The target is the chromosome partition protein Smc from Candidatus Lokiarchaeota.

Target sequence: MPIVTHEDAIELAKLDVEVAHLFTKIAHKINSLGSQEKKLGEMYQSYGKDLQEYLRKLRDKSKQMDVLSREEHSGVESEDVADCKKKIHDVDDQIKMIEGFYDRLKDLSLQKKGLTKKMEEYSKLVVHNAKIRKQIVMLGLKIEKSKNKMVAAESISTDEDKMKDIDREFERSNKEIYKKWDQIMDERGEVNQCWSALKDSIDEFE

Starting minibinder sequence: RRRLRVFRRLIRSFRRRIRYSGGNSVYYYYYAYYVLVALLKLIDDVDDDDDDDEESREEKNDLLDIVVDFFLEIMPL

Here is the predicted structure of the unmutated complex.
């Protein structure tokens, strides 16, 4: 295993920052796609409202035709009533499918928003962690140089106390990163479930 | 679909190289950074060719999920 030098540790911290920026870019692309899905859902919702109004009119027409059929002693009206009831059934099915698309797209967009918020928070935690790692390296070098030059023991003791504080901050930062990583795993699962449900709905509609 | 094969090939190549590196942290991050940049460029190509149709949205969803999955694999637990 290669030895991690102070230069290597600084370079690794710089690379973590660059990786965090890429993760933020990924989050923005996911959020943009979620926004498109939300807008598509709103289009389906608007169309569904138009179909509900048309359905209301069909039901009123069906009731009027049924009344006229009962006032006549002929079965002639039953064919026209049957045709209207078939349209009512078909339109009602379309409304249910459209409401399903709207619900699936809305849920997908909301879950993507939750995921991307956590991805951005994760990126900030990584950047903060990298800053702490740089501070640890630089303070460690200062302490080593001070000991080699026989600098006053009081000055070295002060810097060693600072190192203890920074080490505690590093431990807390690492725990926050792992916790956020777990949250992203969970949110990714939720997004994937919503995505699968939407794809299943699209296949059935076609 | 060709883009999904390219993504999977890049990720597979990364896994092989990490195994052979013996866990060198510098190699790990350089390879991870390179793969992430390549994946993002391929996604940008999809965005540039996008006619905003359903097939394009499905491709983006699949590609972005693969990228997130890869990122979660390469970052320390």
């Amino acid at each position: 295993m290669p030895i991690v030098t102070h230069e290597d540790a600084i370079e690794l911290a710089k690379l973590d920052v660059e990786v965090a920026h890429l993760f933020t870019k990924i989050a923005h692309k996911i959020n943009s796609l979620g926004s498109q899905e939300k807008k598509l859902g709103e289009m389906y919702q608007s169309y569904g409202k138009d179909l509900q109004e048309y359905l209301r009119k069909l039901r009123d027409k069906s009731k009027q035709m049924d009344v006229l059929s009962r006032e006549e002693h002929s079965g002639v009206e039953s064919e026209d009533v049957a045709d209207c009831k078939k349209k009512i059934h078909d339109v009602d099915d379309q409304i249910k499918m459209i409401e399903g698309f709207y619900d699936r797209l809305k849920d997908l967009s909301l879950q993507k928003k939750g995921l991307t918020k956590k991805m951005e928070e994760y990126s900030k935690l990584v950047v903060h962690n990298a800053k702490i790692r740089k501070q640890i390296v630089m303070l460690g070098l200062k302490i080593e140089k001070s000991k080699n030059k026989m600098v006053a023991a009081e000055s070295i003791s002060t810097d060693e106390d600072k190192m203890k504080d920074i080490d505690r901050e590093f431990e807390r930062s690492n725990k926050e990163i792992y916790k956020k990583w777990d949250q992203i795993m969970d949110e990714r699962g939720e997004v994937n479930q919503c995505w699968s449900a939407l794809k299943d709905s699209i296949d059935e509609f076609e | 679909r060709r883009r999904l094969r390219v993504f999977r090939r890049l990720i597979r190549s990364f896994r092989r190289r990490i195994r052979y590196s013996g866990g060198n942290s510098v190699y790990y991050y350089y390879y991870a950074y390179y793969v992430l940049v390549a994946l993002l460029k391929l996604i940008d190509d999809v965005d540039d060719d996008d006619d905003d149709d359903e097939e394009s949205r499905e491709e983006k969803n699949d590609l972005l999920d693969i990228v997130v999955d890869f990122f979660l694999e390469i970052m320390p637990l």

All structures and effects on binding described here are computed predictions, not laboratory measurements.

## Variant 1

Changing binder tyrosine 30 to arginine, isoleucine 43 to tryptophan and glutamate 58 to arginine gives a predicted gain in binding over the starting design. Arg30 turns a hydrogen bond with target Glu11 into a salt bridge, and Arg58 pairs with target Asp203 while staying against Trp195. Trp43 reaches target Ile26 as well as Lys29. Together these additions may outweigh the lost bridge between binder Asp47 and target Lys29. This variant becomes the current lead.

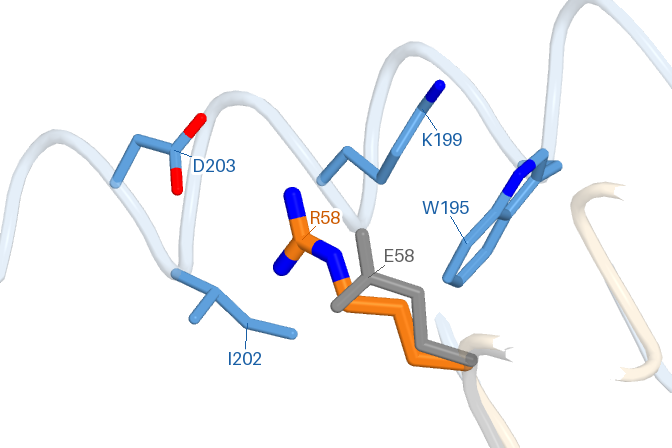
Glutamate 58 to arginine, with the old side chain gray, the new one orange, and target Trp195, Lys199 and Asp203 blue. Here and below, any dashes link polar atoms that lie close in one sampled model; some don't hold up in repeat predictions, and the text doesn't count them.

## Variant 2

With leucine 36 to methionine, aspartate 62 to serine, valine 68 to glutamate and aspartate 69 to glutamate, predicted binding suffers greatly. No reliable complex emerges, so only the old contacts offer clues. Binder Val68 lies against target Met119 and Arg188, where burying a charge could be costly, and Ser62 cannot reproduce the salt bridge from Asp62 to target Lys199. The edits are discarded.

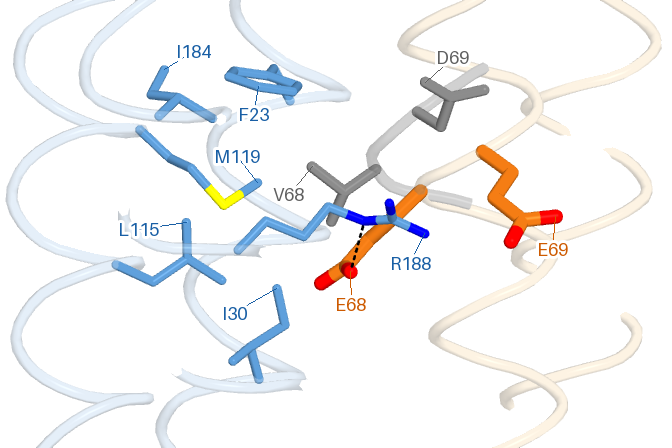
Valine 68 to glutamate and aspartate 69 to glutamate, with target Met119, Ile184 and Arg188.

## Variant 3

Carrying aspartate 44 to serine and phenylalanine 71 to tryptophan, the binder is expected to be far weaker than the current lead. Ser44 gives up a salt bridge and only grazes target Lys29. Trp71 leaves target Leu22 but reaches Val19, Tyr122 and Trp181. Either the missing charge or the added bulk could be responsible, and neither edit is kept.

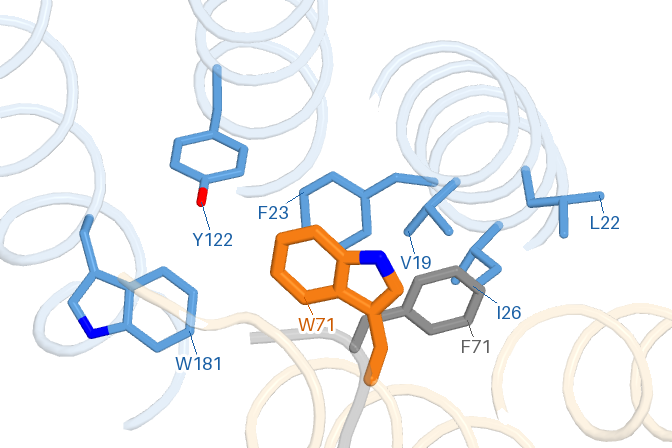
Phenylalanine 71 to tryptophan, among target Val19, Phe23, Ile26, Tyr122 and Trp181.

## Variant 4

In the variant with aspartate 52 to glutamate and isoleucine 74 to threonine, modelled recognition of the target is poorer. The old residues only brush target Gln36 and Val19, respectively, and their replacements make no lasting contact. These marginal changes do not explain the loss. The current lead stands.

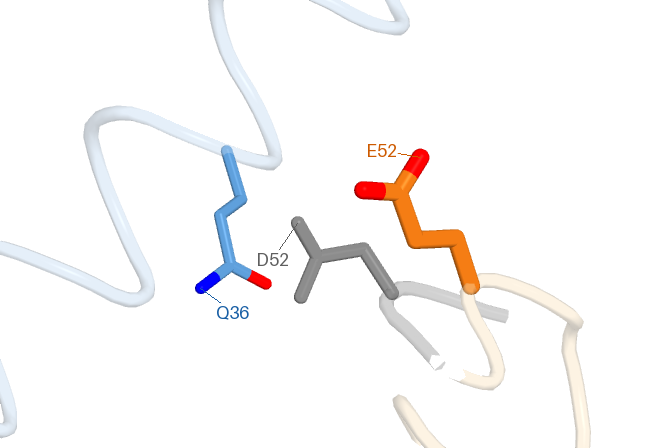
Aspartate 52 to glutamate, with target Gln36.

## Variant 5

For tyrosine 33 to methionine and leucine 72 to tyrosine, the computed result is a loss of binding. Met33 retains target Glu18 and Leu22 and adds Leu15 and Val19. Tyr72 stays on target Trp181 but exchanges Phe23 and Ile184 for Arg188, while binder Met75 leaves target Val126. Giving up that hydrophobic packing may be the cost. Both edits are dropped.

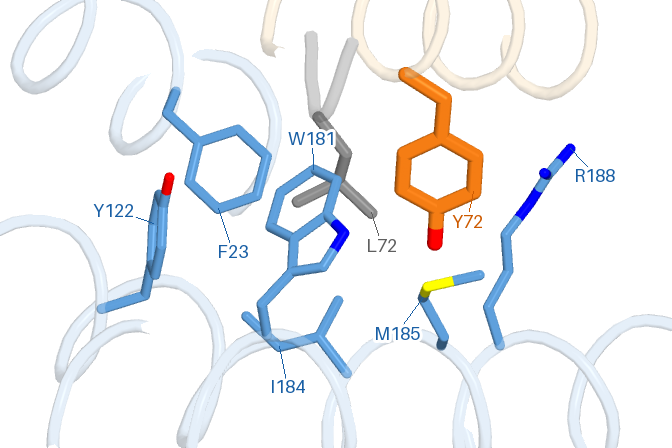
Leucine 72 to tyrosine, with target Phe23, Trp181, Ile184 and Arg188.

## Variant 6

On changing asparagine 61 to tyrosine and phenylalanine 71 to leucine, predicted binding falls sharply, and the binder cannot be placed with confidence. In the current lead, which is retained, Asn61 hydrogen-bonds to target Glu37 and Lys112, an arrangement a bulky ring probably cannot copy. Binder Phe71 rests on target Leu22, Phe23 and Ile26, and its replacement may also contribute.

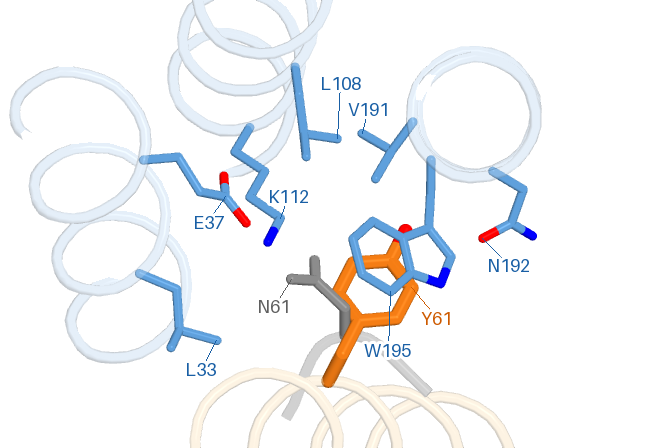
Asparagine 61 to tyrosine, with target Glu37, Lys112 and Trp195.

## Variant 7

With tyrosine 29 to tryptophan, leucine 40 to histidine, arginine 58 to glutamine and proline 76 to valine, the binder is predicted to be much weaker. Its placement is too uncertain to reveal new contacts. Polar histidine plausibly suits target Leu22 and Ile26 less well than binder Leu40 does, and Gln58 lacks the charge to pair with target Asp203. The other edits may disturb packing at target Leu12, Leu15 and Val126. None is carried forward.

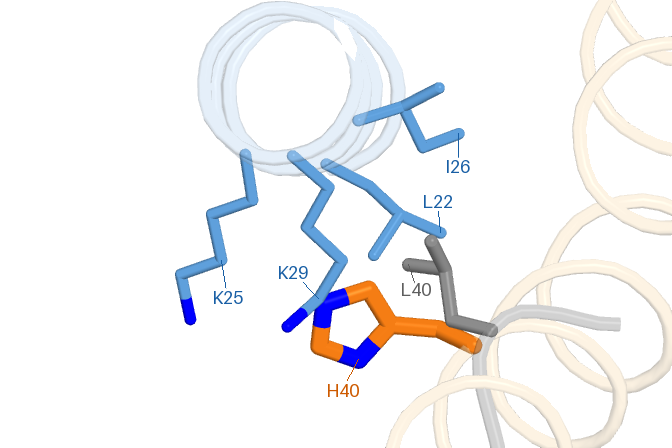
Leucine 40 to histidine, with target Leu22, Ile26 and Lys29.

## Variant 8

In the variant with aspartate 65 to asparagine and phenylalanine 71 to alanine, predicted recognition is better. Both positions actually lose contacts: Asn65 forfeits the salt bridge to target Arg188, and Ala71 keeps only target Phe23. Elsewhere, however, binder Leu36, Trp43 and Val68 gain packing against target Ile26, Leu33 and Ile30, respectively. Removing the ring may let the helices settle more snugly, although neither edit is tested alone. This becomes the current lead.

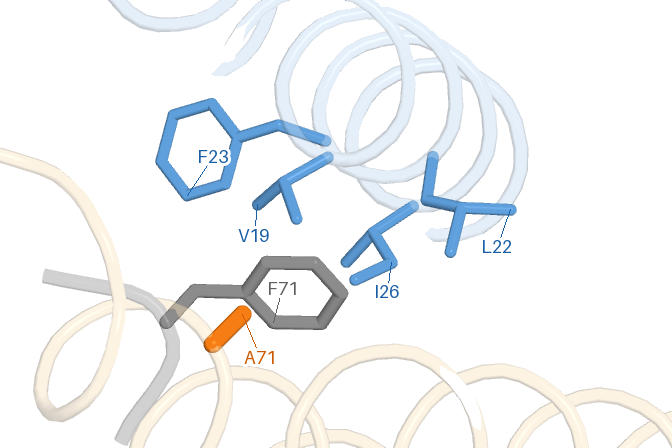
Phenylalanine 71 to alanine, with target Leu22, Phe23 and Ile26.

## Variant 9

Changing arginine 30 to glutamine and valine 67 to glutamate produces a large computed loss in binding. Gln30 still touches target Leu15 but loses the salt bridge to Glu11. Glu67 puts a charge against hydrophobic target Ile26, where valine seems the better match. The packing gained in variant 8 also disappears, and the edits are set aside.

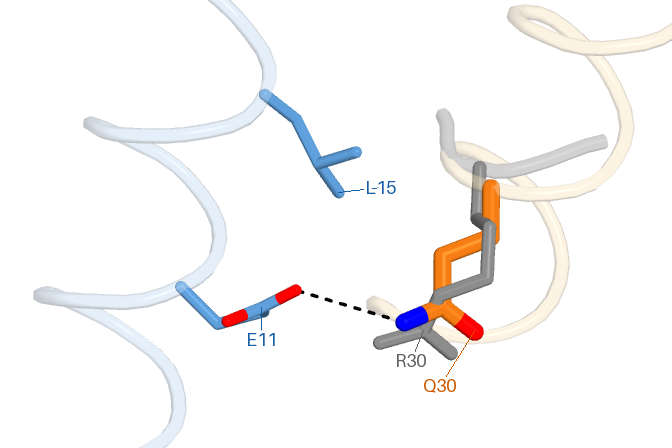
Arginine 30 to glutamine, with target Glu11 and Leu15.

## Variant 10

With leucine 36 to valine, lysine 60 to methionine and asparagine 65 to alanine, modelled binding suffers badly. The shorter Val36 holds target Leu22 but no longer reaches Ile26. Met60 preserves contact with target Leu33, and Ala65 gives up only faint contacts. Binder Val26, Tyr33 and Trp43 also lose packing, suggesting a looser fit along their helix. The current lead is unchanged.

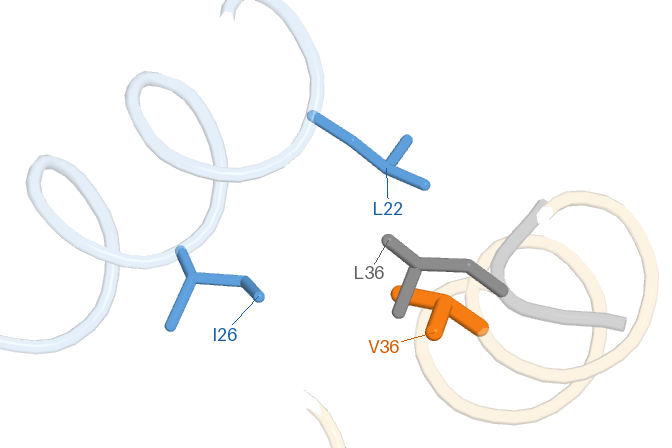
Leucine 36 to valine, with target Leu22 and Ile26.

## Variant 11

Carrying serine 25 to valine, tyrosine 29 to lysine, tryptophan 43 to tyrosine and arginine 57 to isoleucine, the binder is expected to be stronger. Val25 offers target Leu12 a more hydrophobic partner, and binder Lys29 replaces a hydrogen bond to target Asp16 with a salt bridge. Tyr43 loses target Leu33, but Ile57 extends its packing from target Leu40 to Gln36 and Glu37. Binder Asp47 and Lys60 also gain hydrogen bonds to target Gln36. The benefit may be shared, and all four edits enter the current lead.

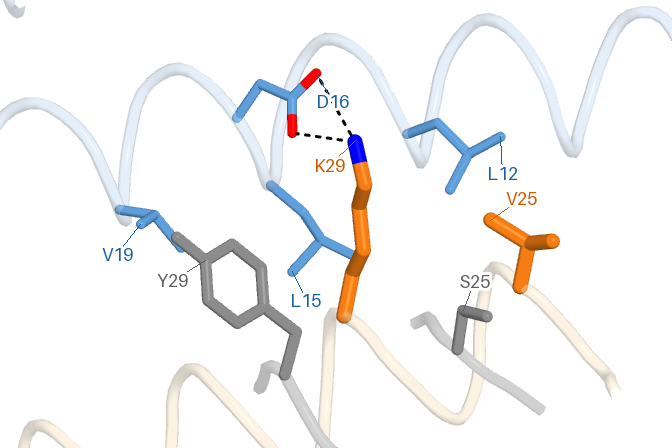
Tyrosine 29 to lysine and serine 25 to valine, with target Leu12, Leu15 and Asp16.

## Variant 12

In the variant with asparagine 65 to leucine and aspartate 69 to phenylalanine, computed recognition is poorer. In the current lead, Asn65 now lies against target Trp181 and Met185, and Asp69 hydrogen-bonds to that tryptophan. Leu65 scarcely reaches the target, while Phe69 rests on target Arg188. Losing the hold on Trp181 is a plausible cause, and neither edit is kept.

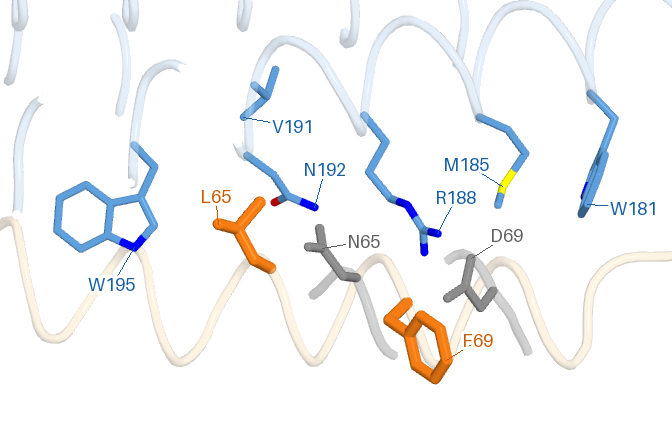
Asparagine 65 to leucine and aspartate 69 to phenylalanine, with target Trp181, Met185 and Arg188.

## Variant 13

For tyrosine 33 to phenylalanine, glutamate 54 to aspartate and leucine 64 to methionine, predicted binding is roughly level with the current lead. Phe33 keeps target Glu18, Val19 and Leu22, suggesting that the hydroxyl is dispensable. Asp54 loses target Leu40 and Trp195 and sits near the like-charged Glu206, while Met64 lets go of target Leu33. These effects may be small or may cancel. The edits are not adopted.

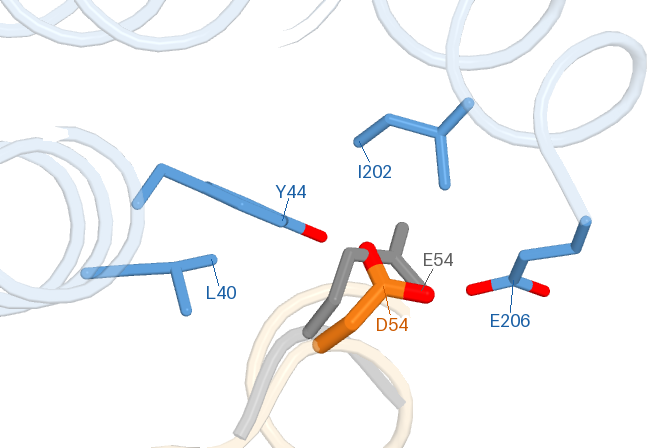
Glutamate 54 to aspartate, with the old binder overlaid on the new pose beside target Leu40, Ile202 and Glu206.

## Variant 14

With tyrosine 31 to aspartate and leucine 64 to methionine, predicted binding improves. Binder position 31 makes no persistent target contact before or after. Met64 keeps target Lys29 and Ile30 and trades Leu33 for Trp181, so its flexible chain may help span two target helices. Yet it lacks that contact in variant 13, and an indirect contribution from Asp31 remains possible. Both edits join the current lead.

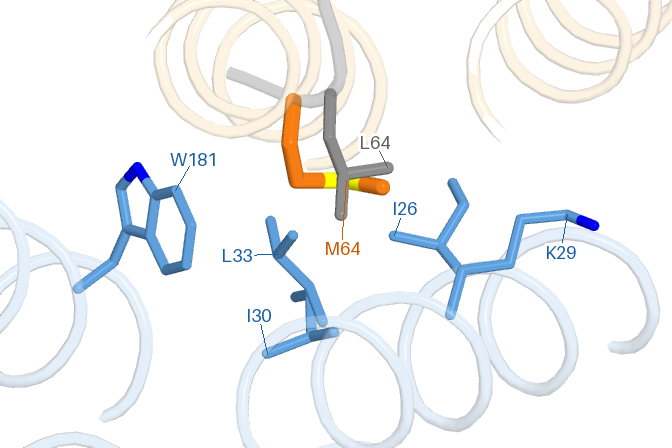
Leucine 64 to methionine, with target Lys29, Ile30, Leu33 and Trp181.

## Variant 15

Carrying asparagine 65 to aspartate and methionine 75 to arginine, the binder is expected to bind about as well as the current lead. Asp65 regains its salt bridge to target Arg188. Arg75 leaves the methionine's site among target Val19, Ala20, Phe23, Tyr122 and Val126 for Tyr178 and Trp181, and binder Pro76 loses its backbone hydrogen bond to target Tyr122. Gains and losses may balance, and the edits are not kept.

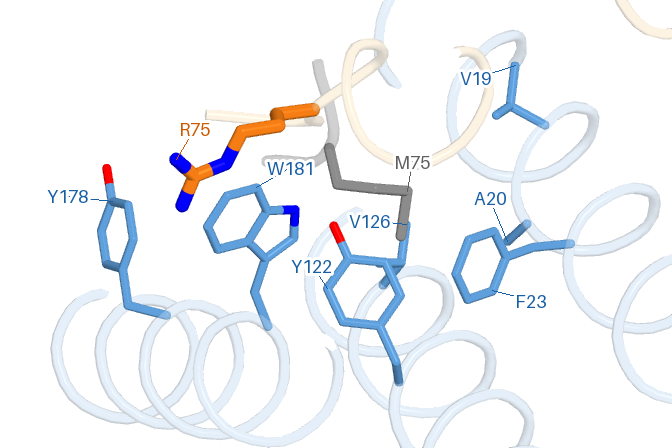
Methionine 75 to arginine, with target Phe23, Tyr122, Val126, Tyr178 and Trp181.

## The resulting design

Variant 14 is the best overall, with far better predicted binding than the start and a confidently modelled interface. It accumulates the edits of variants 1, 8, 11 and 14, with tyrosine superseding tryptophan at position 43.

Final sequence: RRRLRVFRRLIRSFRRRIRYSGGNVVYYKRDAYYVLVALLKLYDDVDDDDDDDEESIREKNDLMNIVVDFALEIMPL

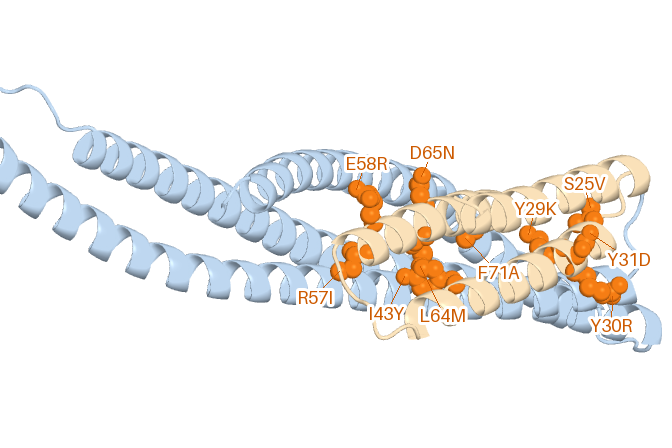
The final complex, with the target pale blue, the binder pale orange and side chains that differ from the start as orange spheres.

The predictions favor a hydrophobic binder face along the target helix bearing Val19, Leu22, Phe23, Ile26 and Ile30. The binder supplies it with an aromatic ring at 33, leucines at 36, 40 and 72, methionine at 64, valines at 67 and 68, and a small residue at 71. Around this face they favor complementary polar groups: positive charges at binder positions 29 and 30 for target Asp16 and Glu11, an acid at 44 for target Lys29, and asparagine at 61 for target Glu37 and Lys112. Binder position 65 appears to suit asparagine or aspartate.

Because every variant combines edits, these preferences are inferences. With that limit, the predictions argue against acids at binder positions 67 and 68, bulky rings at 61, 71 and 72, replacing the leucines at 36 and 40, and removing the charges at 30 and 44.